# Designing a minibinder against a Gallaecimonas chalcone isomerase domain-containing protein

The target was a chalcone isomerase domain-containing protein from Gallaecimonas.

Target sequence: MKWLLILLLAMPAFGQWQLQGQGRYSYLFWDLYDARYYKAEDGQALSLTYLRAIDADDILAQTRKEWRRLDLGQPQWLAWLARYCPDVQAGDELRLEVQQQQSRLYFNGQLLASNDDPAFGPAFLAIWLSHKTRAPGLRQALLGKEEQCETC

Starting binder sequence: EPSEEERVLERIRRPPPFDPREVLRRFSPRERRIIGRLLLRLVEAGRADGLDEDDVEDLIEVFEEDDDDGDLSRELRRRLEEAVYRSR

The two are predicted to dock like this:
């Protein structure tokens, strides 16, 4: 009896992930997702909450395009995404946690897969966080640390 | 009461697909002229994230098919190509 109460009190349910910034990605007329960037002592995470349905094939095709533009990407990274990336509907969350040199992919809070290649997570996040990103206003909103103007 | 432009804008924003040609083919030639002017305003406001040269060609192909006013399709091509060039 006492042990059950102690177990509940001794299990910290605190999130070590601290929100750094957030913004919305739009392509032409279409608002596609809200992005949120998090940091922890030993990691970083990016959460995408989709605003409309997008097929996994389209997510993969865009990832391939962005990695090519950044001079990044490996065939096994695209294969991993093709295997595990789901179709999404409006309201769905796709989240990548990069921690301790591995990556974990979550869909609506459920772990789908892990990737043990320490280069995968940083390369995926570079799509949004690189100086070469196709969405520099979003990058500034995600980094958030200096209250940078999104539209400067 | 919403204007024709506002109704067209609401309709174009509802479809989920990423093929702009498929989206645009669901509209009449008159509605596509409205969409073209709205697109010019988006680009002028700096909303051109993720746009590349292939996207420009796909978009312009549709506007050029029904363009009795070649001025719109030429201005749209010029502005979209300029936006892509600036983002390099």

All structures and binding effects described here were predicted by computation, and none were measured.

Round 1. The outcome of D49->M was a large predicted loss of binding to the target. In the starting design, D49 sat in a binder loop and rested against the target's A135. With methionine there, the binder could not be placed on the target with any confidence, which left no new contacts to inspect. The loop may have depended on a short, charged side chain that a longer, oily one could not stand in for. The starting design remained the running best.

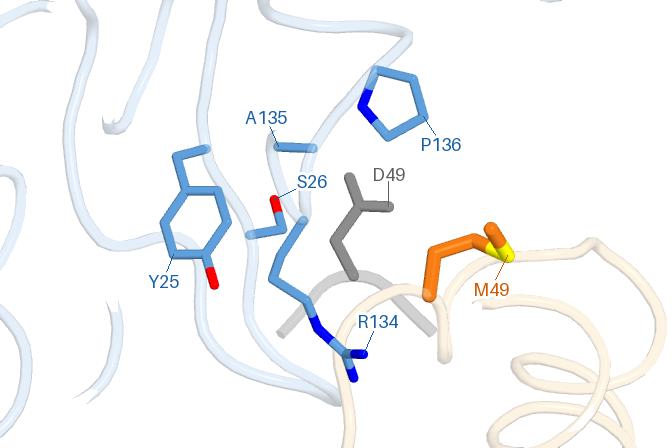
D49->M near the target's Y25, R134 and A135, with the old side chain in gray, the new one in orange and target residues in blue. In every panel, a dashed line is a polar contact in that particular model; the text follows the consensus of the predictions, so the two can differ.

Round 2. For the binder carrying L39->K, predicted association with the target was strongly disfavored relative to the running best. L39, on the binder's third helix, had been one of several hydrophobic side chains gathered around the target's F29. The lysine variant had no reliable bound structure. A likely reason is that a charge is costly to bury among greasy neighbors, and the mutation was dropped.

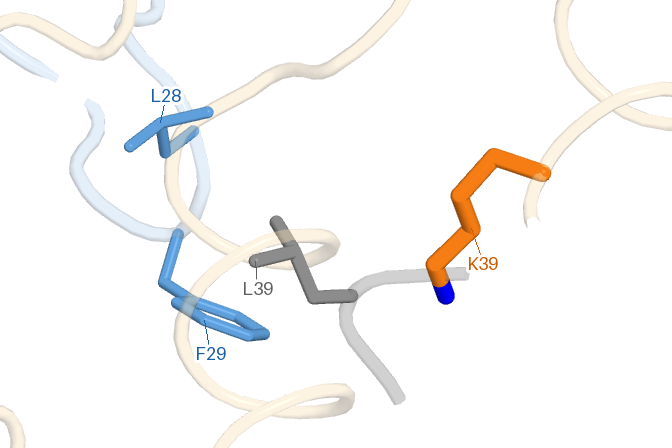
L39->K beside the target's L28 and F29.

Round 3. D49->Y rendered the binder far less sticky toward the target in the prediction. Where aspartate had leaned on the target's A135, tyrosine gave no trustworthy arrangement of the two proteins. A flexible methionine and an aromatic tyrosine had now fared alike, suggesting that this position needed aspartate's small size, its charge or both. D49 stayed.

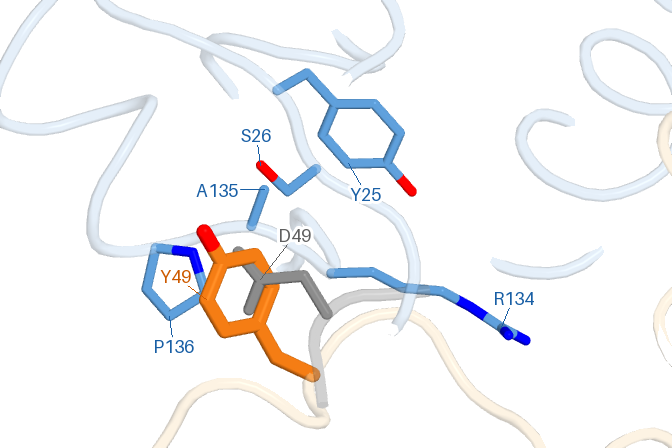
D49->Y with the target's Y25, S26, R134, A135 and P136.

Round 4. The outcome of D55->R was a loss of predicted binding. D55, on the binder's fourth helix, had hydrogen bonded to the target's Y27. Arginine lay against that ring instead and reached out to hydrogen bond with the target's Y25 and Q62. Elsewhere, the backbone hydrogen bond from binder R14 to target R52 disappeared. Fitting in the long side chain may have cost more than its new contacts returned, and the running best was unchanged.

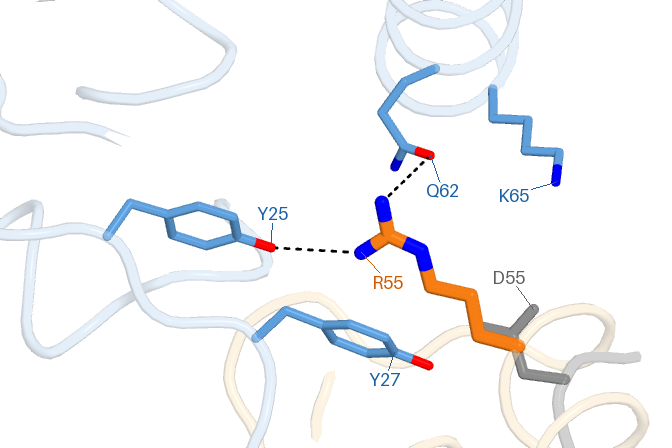
D55->R among the target's Y25, Y27, Q62 and K65.

Round 5. For the binder carrying P16->I and I35->R, modelled association was strongly disfavored relative to the running best. P16, in a binder loop, had only grazed the target's R52 and A53, while I35 on the third helix had pressed against the target's F29. No dependable complex emerged for the pair. A charge beside F29 echoed round 2, but losing proline could also have loosened the loop, so neither mutation could be blamed alone. Both were discarded.

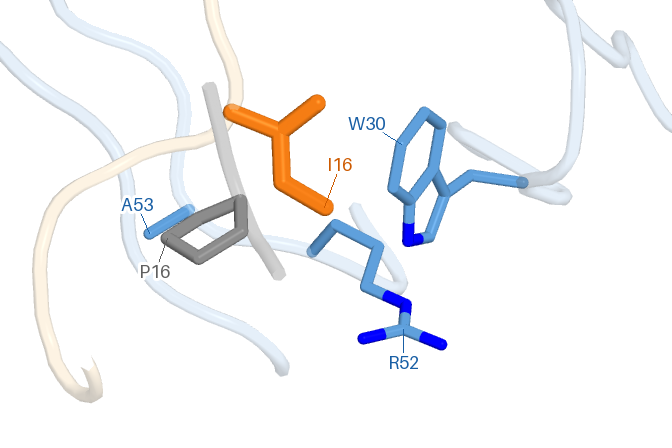
P16->I near the target's W30, R52 and A53.

Round 6. F18->R left the binder about as sticky toward the target as before, by prediction. The phenylalanine, in a binder loop, had lain against the target's I54 and D58. Arginine gave up I54 but stayed against D58 and formed a salt bridge with it. The charge pairing plausibly made up for the lost hydrophobic contact. With no clear advantage to the swap, F18 was retained.

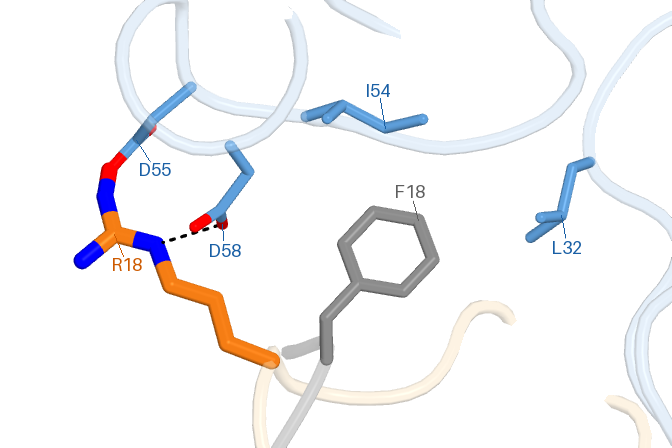
F18->R with the target's L32, I54 and D58.

Round 7. The outcome of D55->E was a computed loss of binding. Glutamate kept the negative charge and extended it by one carbon, trading the hydrogen bond to the target's Y27 for salt bridges with the target's K65 and R134. Binder L39 and R47 gained contacts with target L28, but binder D49 came away from target A135. Longer side chains of either charge had now lost ground at position 55, which pointed to length as a possible problem. The mutation was not kept.

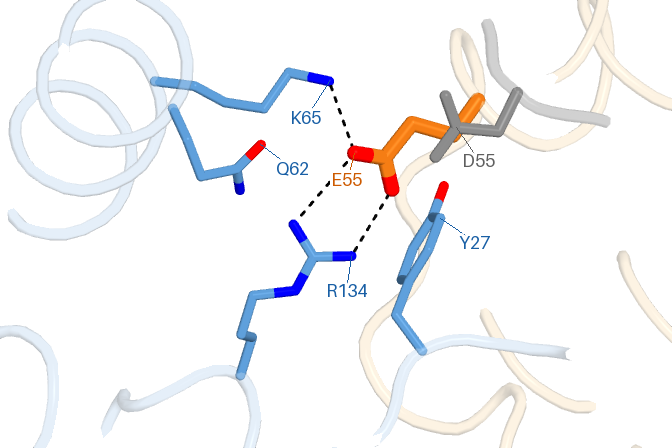
D55->E among the target's Y27, Q62, K65 and R134.

Round 8. For the binder carrying L51->Q, predicted association was disfavored relative to the running best. L51, in the same binder loop as D49, had made a backbone hydrogen bond to the target's R134. Glutamine lost that bond and settled against the target's Y27 and L28. Binder L39 also reached L28, while D49 lost its contact with target A135. The loop seemed to have traded away its hold on R134 and A135 for too little in return, and leucine stayed.

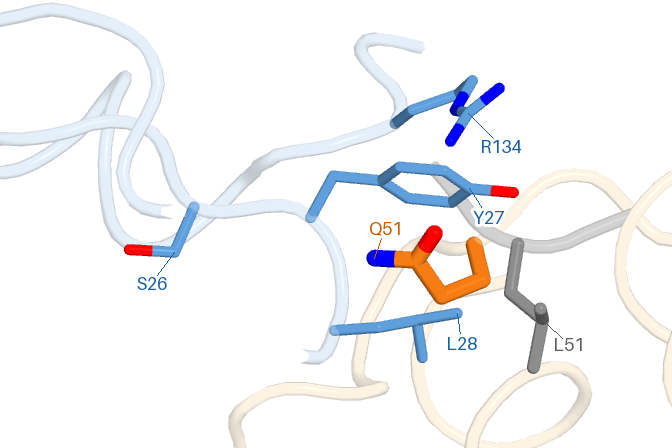
L51->Q beside the target's Y27, L28 and R134.

Round 9. G50->K made the modelled binder far less sticky toward the target. Glycine had only brushed the target's Y25, Y27 and R134, yet with lysine in its place no convincing bound position was found. Glycine fits tight spaces and allows backbone angles that other residues resist, and either property could have mattered in this loop. The starting design was still the running best.

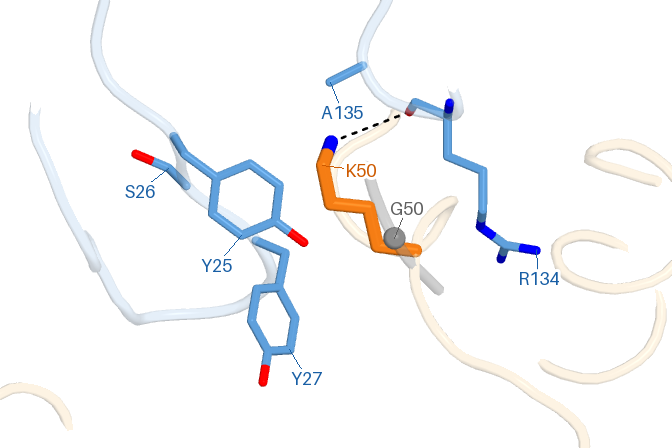
G50->K near the target's Y25, Y27, R134 and A135.

Round 10. The outcome of L51->M together with R88->E was a loss of predicted binding. Methionine preserved the backbone hydrogen bond to the target's R134 and added packing against its Y27 and L28. At the binder's C-terminus, glutamate turned a glancing contact with target R69 into a salt bridge. Binder L39 and R47 gained contacts with target L28, though binder D55 lost its hydrogen bond to Y27. These mostly favorable-looking changes did not explain the result, and neither mutation was carried forward.

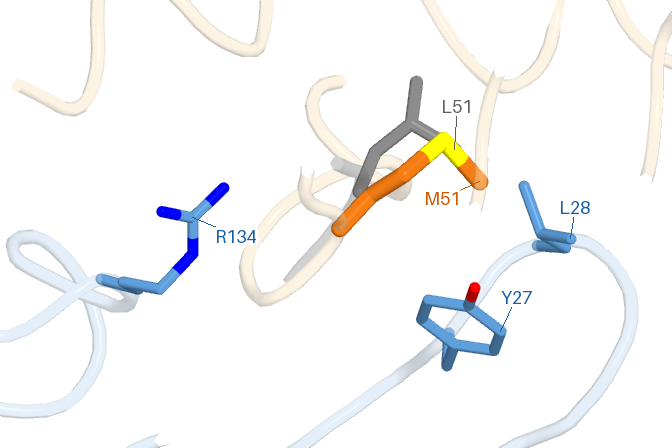
L51->M with the target's Y27, L28 and R134.

Round 11. For the binder carrying D52->N, computed association was strongly disfavored relative to the running best. D52, a binder loop residue, had formed a salt bridge with the target's K65. Asparagine is almost the same size but neutral, and the variant could not be confidently positioned on the target. Because the shape changed so little, the missing charge was the likeliest cause. D52 stayed.

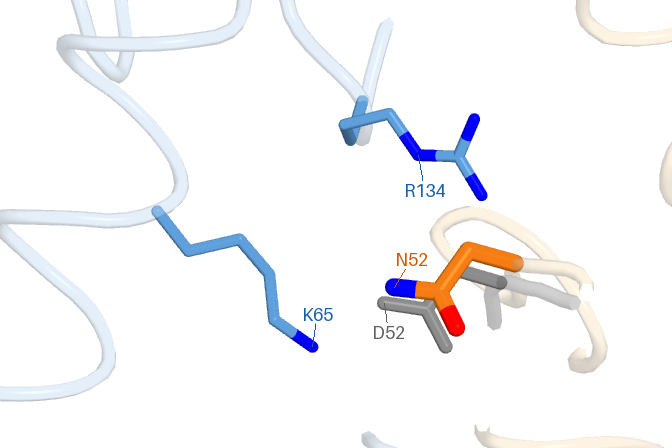
D52->N near the target's K65 and R134.

Round 12. L51->G rendered the binder less sticky toward the target in the prediction. Glycine lost the backbone hydrogen bond to target R134 and only skimmed target Y27. Binder L39 and R47 gained contacts with target L28, but binder R14, D49 and D55 lost theirs with target R52, A135 and Y27, respectively. Taken with the glutamine and methionine variants, this suggested that leucine's branched, hydrophobic shape helped seat the loop. The mutation was set aside.

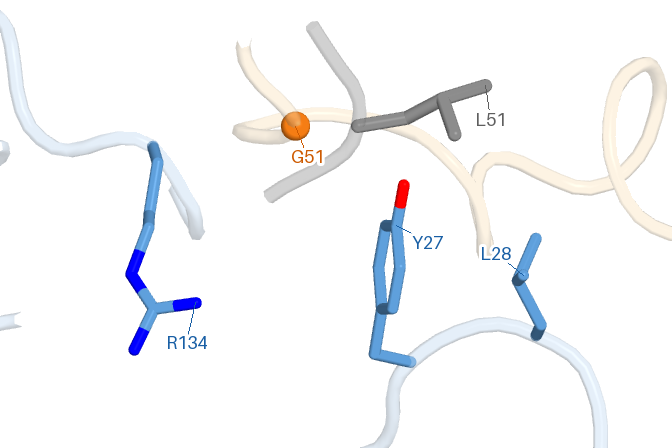
L51->G beside the target's Y27, L28 and R134.

Round 13. The outcome of D55->N was a predicted gain in binding to the target. Aspartate's hydrogen bond to target Y27 gave way to only faint contact with Y27 and R134. The new contacts appeared elsewhere: binder P20 met the target's L28 and W30, and binder D49 met its Y25. Unlike arginine and glutamate, asparagine kept the side chain short, and removing the charge without adding length may have let the binder settle differently. This design became the running best.

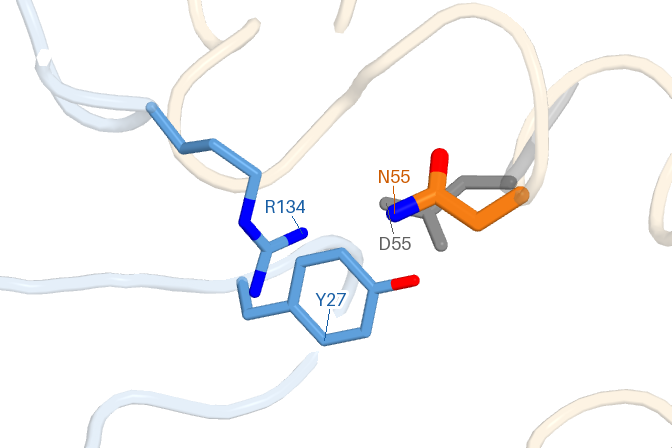
D55->N with the target's Y27 and R134.

Round 14. For the binder carrying F18->L, predicted association was disfavored relative to the new running best. Phenylalanine had covered the target's I54 and D58, whereas leucine hardly reached D58. Nearby, binder P16 gained contact with target W30, but backbone hydrogen bonds were lost from binder R14 to target R52 and from binder P15 to target W30 and R52. Since arginine had been tolerated here in the starting design, reach may have mattered more than greasiness. F18 was kept.

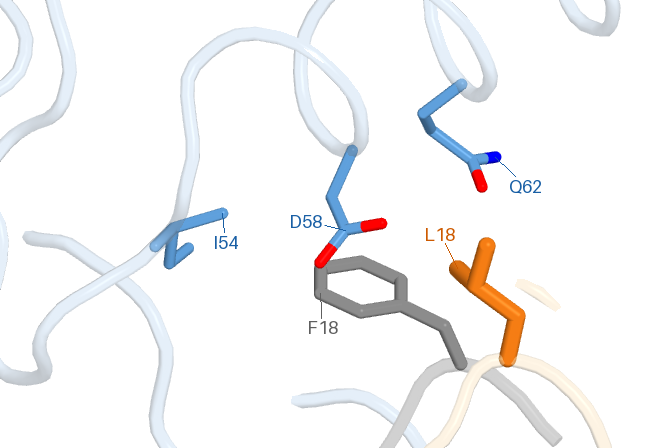
F18->L near the target's I54, D58 and Q62.

Round 15. P20->L and L38->I together made the modelled binder stickier toward the target. On the second helix, leucine touched the same target residues as proline had: Y27, L28 and W30. On the third, isoleucine kept leucine's contact with target F29. Around them, binder R13 gained a backbone hydrogen bond to W30, binder P17 met Y27 and binder L51 met L28, while binder P15 lost its backbone bond to target R52. A snugger fit around this hydrophobic stretch was a reasonable reading, though the credit could not be divided between the mutations. Both joined N55 in the running best.

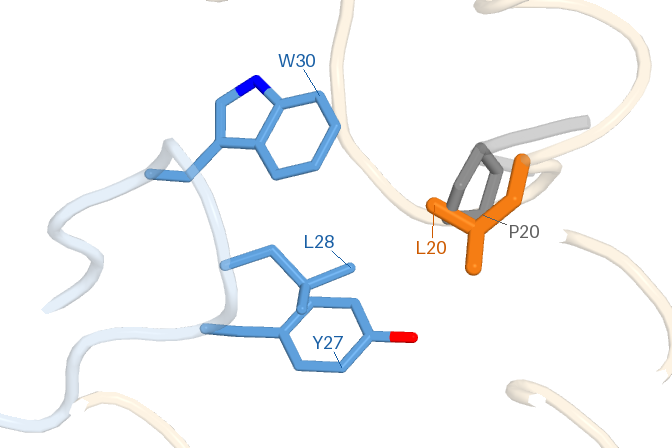
P20->L beside the target's Y27, L28 and W30.

Round 16. The outcome of P15->L was a gain in computed binding. Proline, in the loop after the binder's first helix, had made a backbone hydrogen bond to the target's W30, and leucine bonded through its backbone to the target's R52 as well. Binder F18 gained contact with target L32, and binder D49 gained a backbone bond to target Y25. In exchange, binder R13 and R14 lost backbone bonds to W30 and R52, respectively, and binder P17 left target Y27. Since leucine's own contacts ran through the backbone, the benefit may have come from releasing proline's constraint on the loop. The mutation was carried forward.

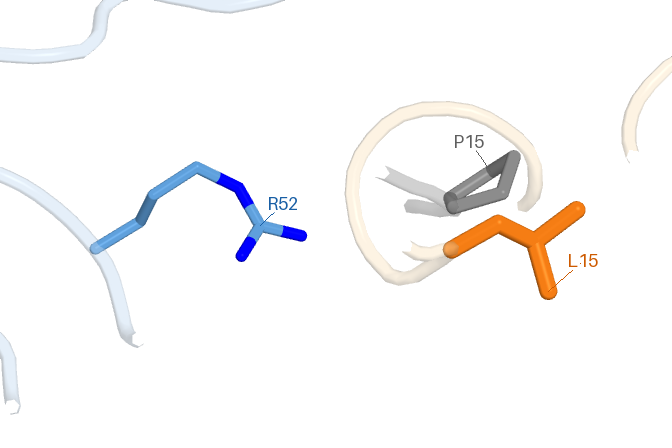
P15->L with the target's R52.

Round 17. For the binder carrying L15->R and G50->N, predicted association was disfavored relative to the running best. Arginine kept the backbone hydrogen bonds to the target's W30 and R52. Asparagine lay against the target's Y25 and R134 and hydrogen bonded to Y25 and the backbone of target S26, but it lost the backbone-to-backbone bond that glycine by then made with R134. Binder F18 shifted from target L32 and Q62 toward I54, binder L39 left target L28, and binder R13 regained its backbone bond to W30. Round 9 made the loss of glycine a natural suspect, although this pair could not prove it. Neither mutation was kept.

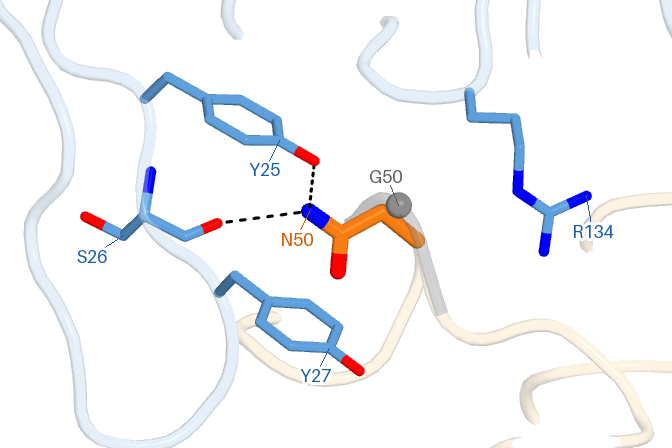
G50->N among the target's Y25, S26, Y27 and R134.

Round 18. P17->S and L20->P rendered the binder less sticky toward the target in the prediction. P17, in a binder loop, had nestled against the target's W30 and L32, while serine only grazed target W30 and R52. Restoring proline at binder position 20 kept contact with target L28 but gave up W30. Binder L15 lost its backbone bond to W30, binder F18 moved from target D58 and Q62 onto W30 and I54, and binder D49 gained a hydrogen bond to the backbone of target G137. A poorer fit around the tryptophan may have been responsible, through either mutation or both, and the pair was dropped.

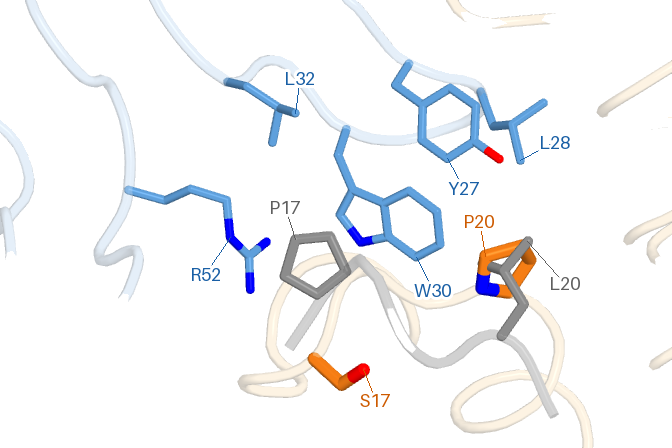
L20->P and P17->S with the target's Y27, L28, W30, L32 and R52.

The best design overall was the one from round 16, which carried P15->L, P20->L, L38->I and D55->N. It was predicted to bind far better than the starting design, and its interface was modelled with confidence.

Final binder sequence: EPSEEERVLERIRRLPPFDLREVLRRFSPRERRIIGRILLRLVEAGRADGLDEDNVEDLIEVFEEDDDDGDLSRELRRRLEEAVYRSR

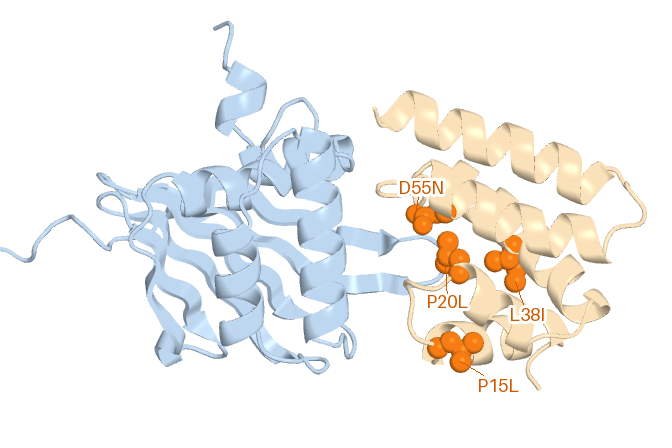
The whole final complex, with the target in pale blue, the binder in pale orange and the side chains that differ from the start as orange spheres.

The predictions favored a binder that wrapped the target's L28, F29 and W30 in hydrophobic side chains. Binder L9, I12, I35, I38, L39 and L42 surrounded F29, while P17, L20 and V23 covered W30. Backbone hydrogen bonds from binder I12, R13 and L15 tied this region to the target's W30 and R52, and binder R47 added bonds to the target's backbone and a salt bridge with its D31. Position 15 did better with leucine than proline, and position 18 suited a far-reaching side chain such as phenylalanine or arginine.

Along the target's Y25, Y27, K65, R134 and A135, the predictions favored keeping the binder's loop as it began: aspartate at 49, glycine at 50, leucine at 51 and a negative charge at 52 to pair with K65. Position 55 did best with a short, neutral asparagine, which hydrogen bonded to Y27 in the final complex. The changes to avoid were positive charges in the cluster around F29, bulk at 49 or 50, loss of the charge at 52 and longer charged side chains at 55, even when they offered new hydrogen bonds or salt bridges.